# Fitting a helical minibinder to magnesium chelatase subunit ChlI

A phenylalanine on a proline-rich loop is the landmark of this site on the target, magnesium chelatase subunit ChlI from Bacillaceae. Nobody measured binding: all structures and outcomes here are computed predictions.

Target sequence: MSAKVTCIGLKGLDGYRVQVEAEVTEGVESMVVVGLPDASVKESKERVSAAVRNLGFSLVDQKVVNLSPGEQKKNGPLFDPAIALGVLKSGGFLKGEIPENTAYIGAVSLDGSVIPVEGMTAAVLAAGRLGIERLFLPFDPDVPDISVRGLELVYISHI

Starting binder: GYKEILRKGREFAKENPDASAKEIFAYMVEAARNDPDLPEEEAARRFGGGLSLIEWLDRYLNQ

Here is the predicted structure of the unmutated complex.
Amino acid sequence: MSAKVTCIGLKGLDGYRVQVEAEVTEGVESMVVVGLPDASVKESKERVSAAVRNLGFSLVDQKVVNLSPGEQKKNGPLFDPAIALGVLKSGGFLKGEIPENTAYIGAVSLDGSVIPVEGMTAAVLAAGRLGIERLFLPFDPDVPDISVRGLELVYISHI
Amino acid sequence: GYKEILRKGREFAKENPDASAKEIFAYMVEAARNDPDLPEEEAARRFGGGLSLIEWLDRYLNQ
Repeated sequence: MSAKVTCIGLKGLDGYRVQVEAEVTEGVESMVVVGLPDASVKESKERVSAAVRNLGFSLVDQKVVNLSPGEQKKNGPLFDPAIALGVLKSGGFLKGEIPENTAYIGAVSLDGSVIPVEGMTAAVLAAGRLGIERLFLPFDPDVPDISVRGLELVYISHI
Repeated sequence: GYKEILRKGREFAKENPDASAKEIFAYMVEAARNDPDLPEEEAARRFGGGLSLIEWLDRYLNQ
């Protein structure tokens, strides 16, 4: 089973679309992240695995998480909630489809909290430029009020 | 309204420098629930009404 979830990567102040593709295959329980992740993104698998287990989800089998486009280096911890959703959806824990017009950004702590990261303003502006209609993000008191036409912001605190 | 809740969240964080992000957001959720100019459905949709991301999607993906 596989799932696709949209998030936003940052290269400096420039945001780019990232598609998180998660697939479950039979095997020893594990998670592998591919698609040129940096060290922070590779650590996402540990944070996400811990968080979803702390929420009571029983992860089994091998999860392969691809971050496309494959040739784009992925930096920073913005991908955590999208990875969590992809793994849970591909594992059969979520009903319904995840709409393509939504995106998910933030870091996930071990208790499942979604926390802000550097570059939230750039990511929100990029969401508008990329044609994303609904962006799920943590509240960051240091980020000014941003209004982008055609973009609905949904604030979340945990997965 | 919606922007007033964002302002209140920022003000709460400034007045409470030791508050966690979770505490700040909980304050904002309560403020949104009590805002007479913010429809209850919009408050729940935009600030979750205490819902996790997963619970939010389950509620709103059925339509």

The binder had 63 residues, so all higher residue numbers belong to the target. Binder helices 1 and 2 met the loop carrying that phenylalanine, Phe139. Helix 3 lay against the target strand around Tyr155, while the following loop and helix 4 met the target's last residues, His158 and Ile159, and a hydrophobic patch including Leu85, Tyr104 and Phe136.

## The Phe139 loop and the rim near Lys95

The first mutant combined L6A and E41P. Binder Leu6, in helix 1, had rested against Phe139 and Tyr155, whereas Glu41, in helix 3, had no lasting target contact. Per the model, binding moved downward relative to the starting design, which remained the running best. Ala6 only grazed Phe139 and Asp145, and Pro41 found no partner. Proline may have disturbed its helix, but the two substitutions were not separated.

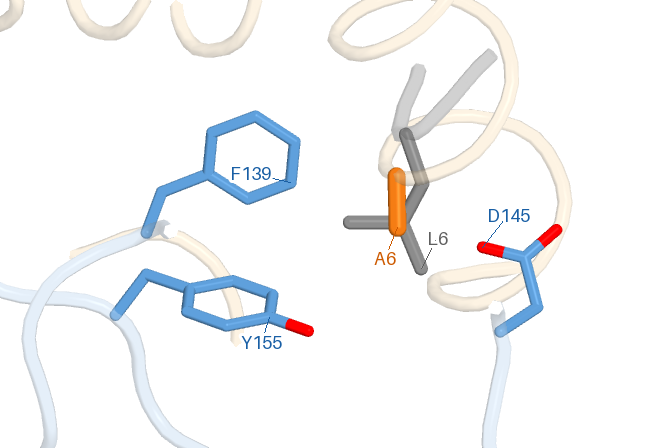
L6A beside target Phe139, Asp145 and Tyr155, with the old side chain gray, the new one orange and target residues blue. In every panel, a dashed line is a polar contact in that particular model; the text follows the consensus of the predictions, so the two can differ.

D58N removed a charge from binder helix 4, where Asp58 had made no regular contact with the target. It probably made no difference to predicted binding and was not kept. Asn58 merely brushed Leu94 and Lys95, apparently too lightly to matter.

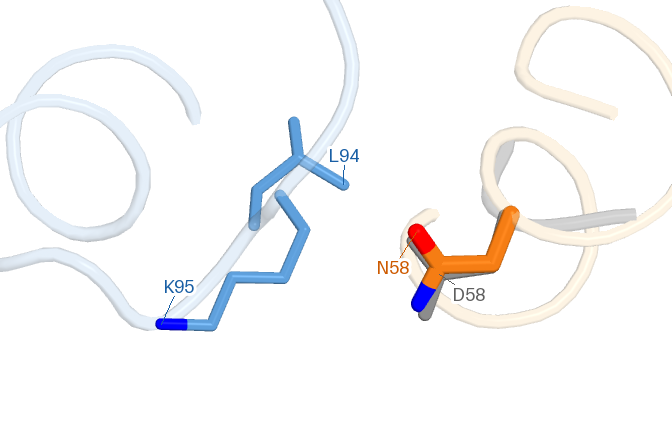
D58N near target Leu94 and Lys95.

R10Y and F25N came together. Binder Arg10 had touched Pro141 and Asp145, and Phe25, in helix 2, had covered Tyr155, Ile156 and Ser157. Relative to the running best, this mutant was predicted to bind better, and both substitutions were carried forward. Tyr10 lay along Phe139, Pro141, Val143 and Asp145, hydrogen-bonding to the backbone of the last two, while Asn25 touched only Ser157. Tyrosine plausibly suited a loop offering both nonpolar surface and free backbone groups, although either substitution could have contributed.

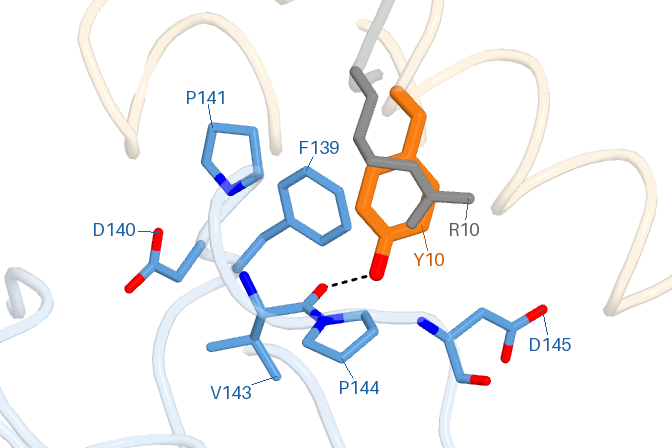
R10Y beside target Phe139, Pro141, Val143 and Asp145.

## The target's chain end and the Pro116 corner

G50A added a methyl group in the binder loop before helix 4, where Gly50 had skimmed His158. The predicted strength of binding shrank sharply, and glycine stayed. Ala50 made no lasting target contact, and binder Lys22 left Ser157. The loop may need a backbone conformation that glycine adopts most easily.

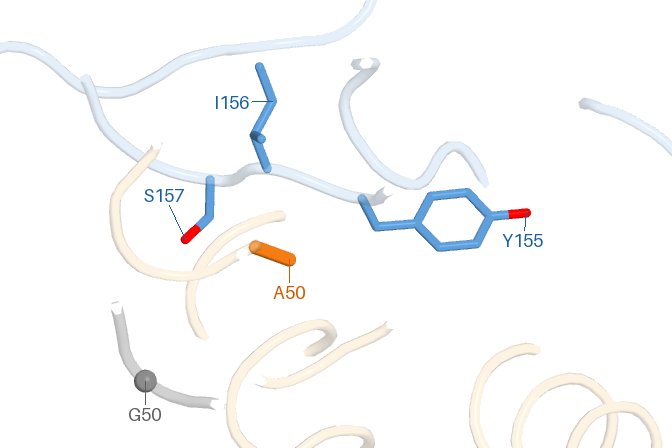
G50A with target Tyr155, Ile156 and Ser157, the old binder overlaid on the new pose.

In the same loop, S52I replaced a serine that had touched His158 and hydrogen-bonded to the Ile159 backbone. Modelled binding moved steeply downward, so serine was retained. The mutant could not be placed reliably on the target. Isoleucine lacks a hydroxyl and adds branched bulk, either of which might have spoiled the fit.

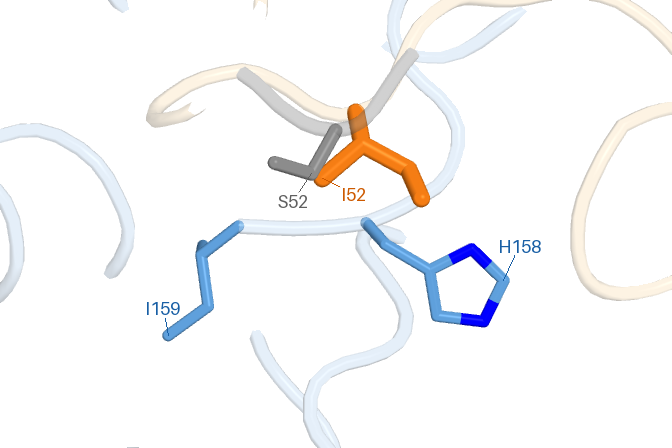
S52I with target His158 and Ile159.

The next mutant paired A21S with D58N. Binder Ala21, in helix 2, had sat against Pro116, and Asp58 now lightly touched Leu94 and Lys95. The pair improved predicted binding and joined the running best. Ser21 kept Pro116 and added a hydrogen bond to the Phe139 backbone, while Asn58 met Leu94 and bonded to the Lys95 backbone. Binder Leu57 and Leu61 also gained contact with Leu94, as Ile54 lost it. The earlier neutral result for D58N points toward the serine hydroxyl, though that comparison used a different background.

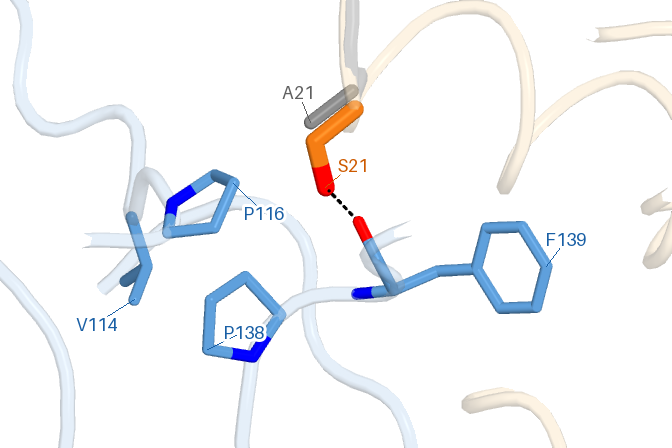
A21S among target Val114, Pro116, Pro138 and Phe139.

## The patch around Tyr104

L57E put a carboxylate in binder helix 4, where Leu57 had nestled among Leu85, Leu94, Tyr104 and Phe136. Relative to the running best, it was expected to bind worse and was dropped. Glu57 hydrogen-bonded to Tyr104 but lost the other partners. That bond probably could not repay the cost of placing a charge in nonpolar surroundings.

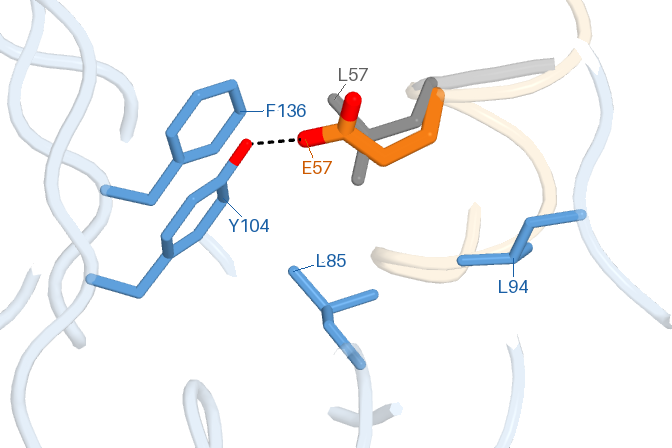
L57E among target Leu85, Leu94, Tyr104 and Phe136.

L53T and N58Q altered the same helix. Binder Leu53 had contacted Tyr104, Phe136 and Ile156 and shared a backbone hydrogen bond with His158, while Asn58 had engaged Leu94 and Lys95. The computed strength of binding persisted, and the running best was unchanged. Thr53 touched Leu85, Ile156 and Ile159 and bonded to the backbone of His158 and Ile159; Gln58 did what asparagine had done. The added hydrogen bonding may have offset the lost aromatic contacts.

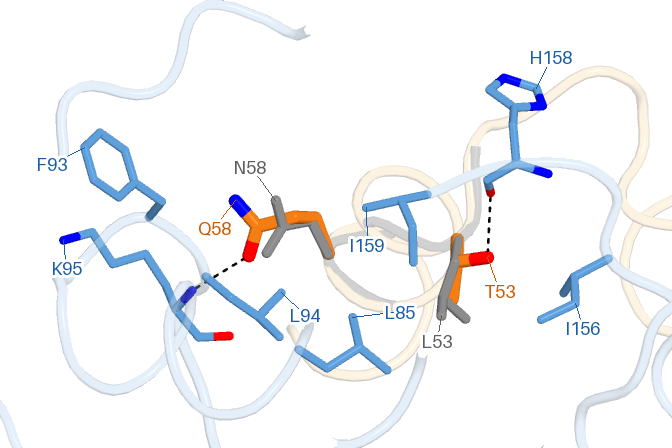
L53T and N58Q with target Leu85, Leu94, Lys95, Ile156, His158 and Ile159.

## Around Tyr155 and His158

N25M lengthened a side chain in binder helix 2 that had touched only Ser157. Per the model, binding moved downward, and asparagine stayed. Met25 reached Phe139, Tyr155 and Ile156 as well, but binder Leu57 lost Leu94 and Phe136, and Leu61 lost Leu94. Extra bulk here may have shifted helix 4, trading distant contacts for local ones.

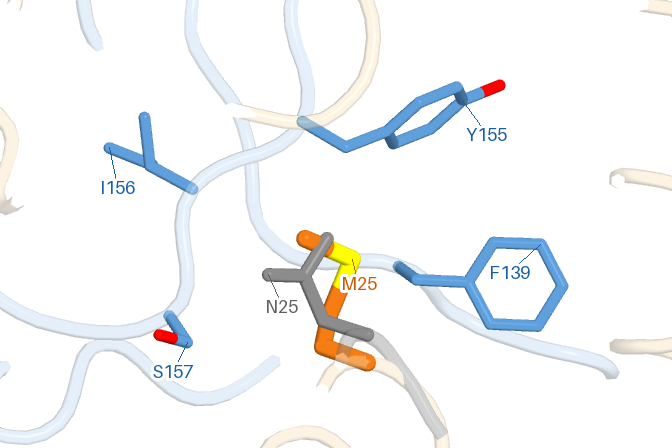
N25M beside target Phe139, Tyr155, Ile156 and Ser157.

L51V changed a binder loop residue that had only glanced off His158. It impaired predicted binding and was set aside. Val51 touched His158 just as lightly, so local contacts did not explain the result. Binder Leu57 and Leu61 again left Leu94, hinting that branching near the loop backbone repositioned helix 4.

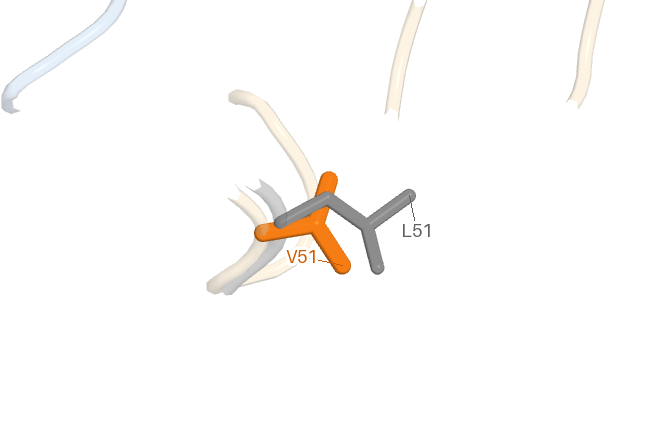
L51V, with no target residue near enough to be drawn.

L6D placed an acid in binder helix 1, where leucine had leaned on Phe139 and Tyr155. The mutant was predicted to bind better than the running best and took its place. Asp6 lay near Asp145, a normally repulsive pairing that cannot explain the gain. Elsewhere, binder Met28 reached Tyr155, Arg46 settled against Leu153 and Asn62 bonded to the Gly96 backbone, although Arg45 lost its salt bridge to Glu152. The benefit may have come from this wider adjustment.

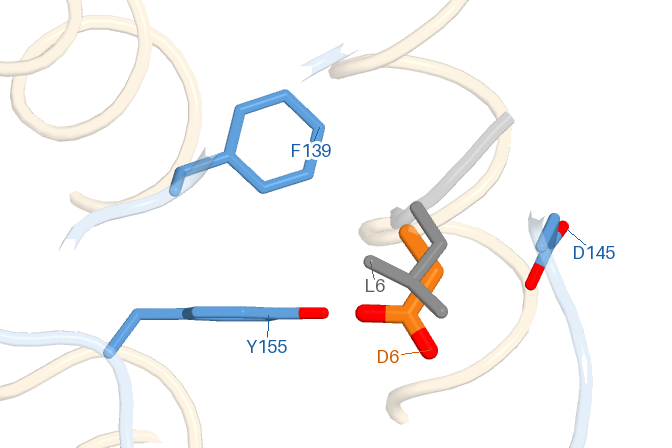
L6D near target Phe139, Asp145 and Tyr155.

## The surfaces at Phe136 and Phe139

W56A removed the indole in binder helix 4 that had covered Phe136 and Val154. The expected strength of binding shrank greatly, and tryptophan was kept. Ala56 had no lasting target contact, presumably because a methyl group could not span the gap to those strand residues.

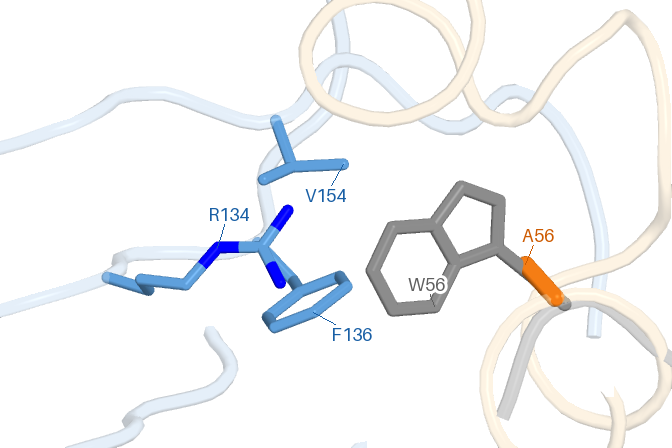
W56A opposite target Arg134, Phe136 and Val154.

I24R and N25Q changed neighbors in binder helix 2. Ile24 had lain against Phe139 and Pro141, and Asn25 against Ser157. Modelled binding moved far downward, and neither was adopted. Arg24 kept only Pro141, while Gln25 extended over Tyr155 and Ile156 and bonded to the Tyr155 backbone. Binder Ser21 lost both Pro116 and its bond to Phe139. Either longer side chain could have displaced the helix.

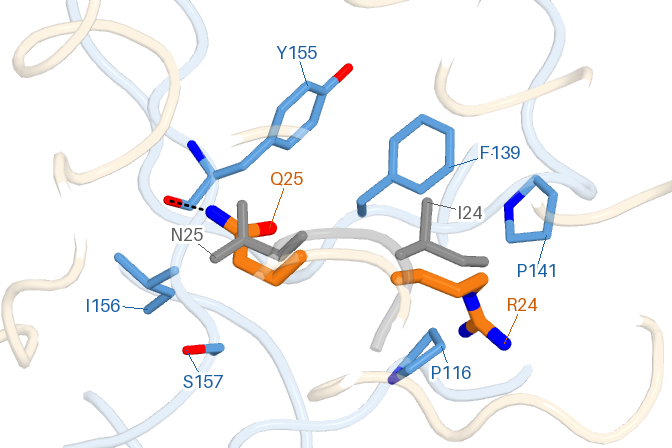
I24R and N25Q with target Pro116, Phe139, Pro141, Tyr155, Ile156 and Ser157.

L53A and L57V shortened two leucines of binder helix 4. Both had touched Tyr104 and Phe136, with Leu53 also reaching Ile156 and Ile159, and Leu57 reaching Leu85 and Leu94. The pair severely impaired predicted binding and was discarded. Ala53 retained only Ile156 and the backbone bond to His158, and Val57 scarcely reached the target. Together they probably left the hydrophobic patch underfilled.

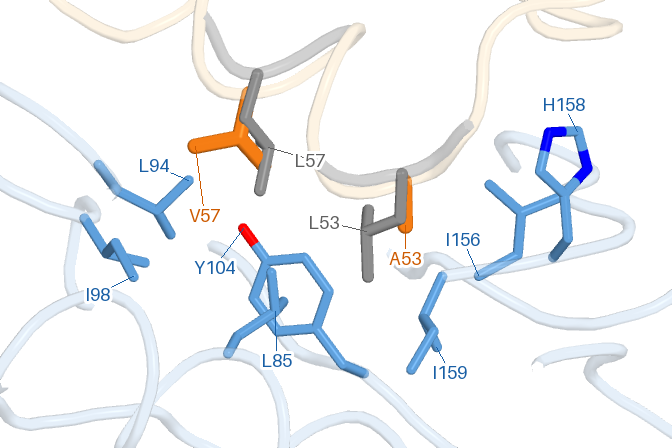
L53A and L57V with target Leu85, Leu94, Ile98, Tyr104, Ile156, His158 and Ile159.

I24V and N58F changed binder Ile24, which had rested on Phe139 and Pro141, and Asn58, which had bonded to the Lys95 backbone. Relative to the running best, the mutant was predicted to bind far worse and was not kept. No trustworthy arrangement of the complex emerged. Reduced bulk at 24, loss of the amide at 58, or both might have been responsible.

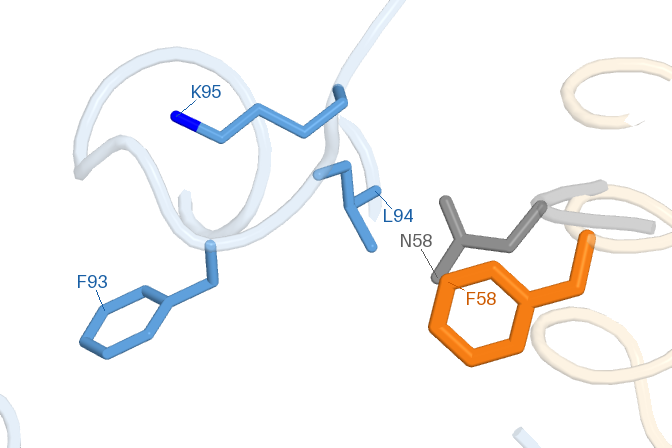
N58F near target Phe93, Leu94 and Lys95.

G9Y and L57F introduced two aromatic rings. Binder Gly9, in helix 1, had just brushed Phe139, while Leu57 had occupied the patch around Tyr104. The computed strength of binding shrank drastically, leaving the running best in place. With the binder's position uncertain, no new contacts could be assigned, though crowding by either ring was plausible.

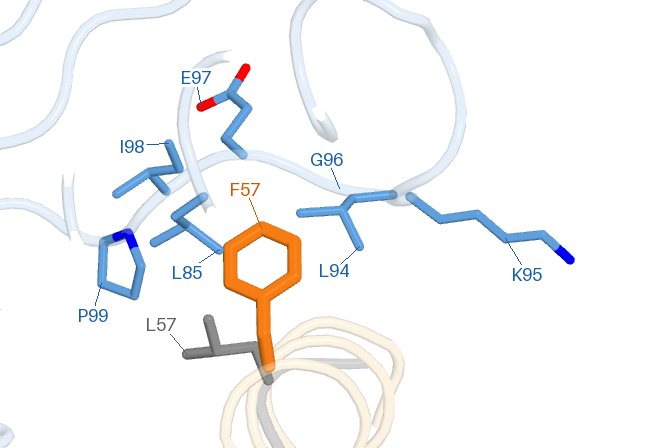
L57F with target Leu85 and the loop from Leu94 to Pro99.

## Along the target's C-terminal segment

I24W came with S52N. Binder Ile24 had contacted Phe139 and Pro141, and Ser52 had touched His158 and bonded to the Ile159 backbone. Per the model, binding moved sharply downward, and both were dropped. Trp24 exchanged Pro141 for Tyr155, Asn52 touched His158 and Ile159 without the hydrogen bond, and binder Ser21 lost its partners. Both positions may have had little room for larger residues.

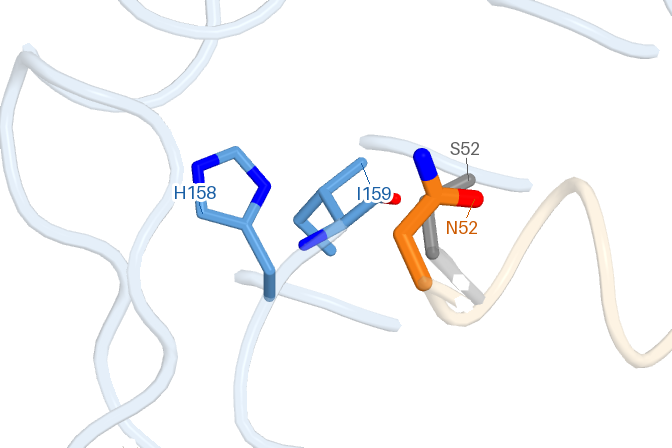
S52N beside target His158 and Ile159.

D6N and R46L each removed a binder charge. Asp6 had sat near Asp145, while Arg46, in helix 3, had touched Leu153 and bonded to the backbone of Leu153 and Tyr155. The pair greatly impaired predicted binding and was not adopted. Asn6 hydrogen-bonded to Asp145 and Tyr155, but Leu46 touched only Glu152. Losing the bonds to the strand seemed the likelier cause, though neither substitution was tried alone.

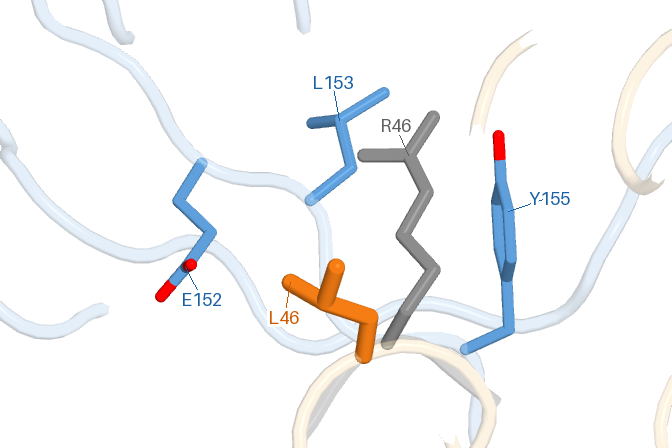
R46L with target Glu152, Leu153 and Tyr155.

## The whole interface

The overall best design was the L6D mutant, which also carried R10Y, A21S, F25N and D58N. It was predicted to bind far better than the start, with a confidently modelled interface.

Final binder: GYKEIDRKGYEFAKENPDASSKEINAYMVEAARNDPDLPEEEAARRFGGGLSLIEWLNRYLNQ

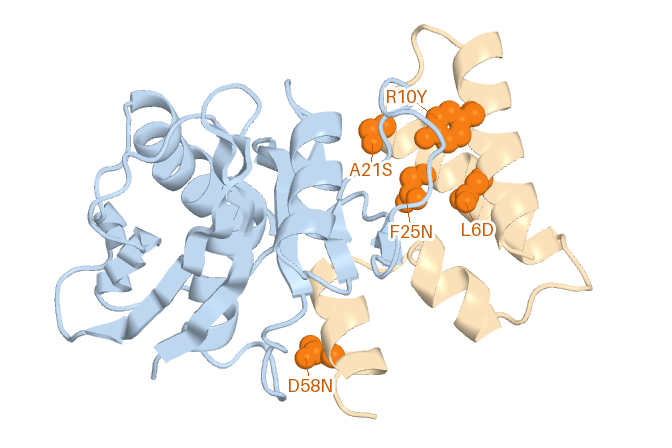
The final complex, with the target pale blue, the binder pale orange and side chains that differ from the start as orange spheres.

The predictions favored large nonpolar side chains on binder helix 4, especially Trp56 over Phe136 and Val154, and Leu57 in the Tyr104 patch. Position 53 accepted leucine or, alongside Gln58, threonine. At the Phe139 loop, the favored binder combined an aromatic hydrogen-bond donor at 10, a small hydroxyl at 21 and isoleucine at 24. It also bonded to target backbone through Arg46, Ser52 and an amide at 58. Aspartate was preferred to leucine at 6, for unclear reasons.

The predictions argued against an acid at binder position 57, truncating Trp56, lengthening Asn25, and the substitutions tried in the Gly50–Leu51–Ser52 loop. Replacing Ile24 or Arg46 and resizing Leu57 also fared poorly, though only in double mutants. Overall, they favored a binder that covered the hydrophobic patch and hydrogen-bonded to the surrounding backbone without adding bulk that unseated either set of contacts.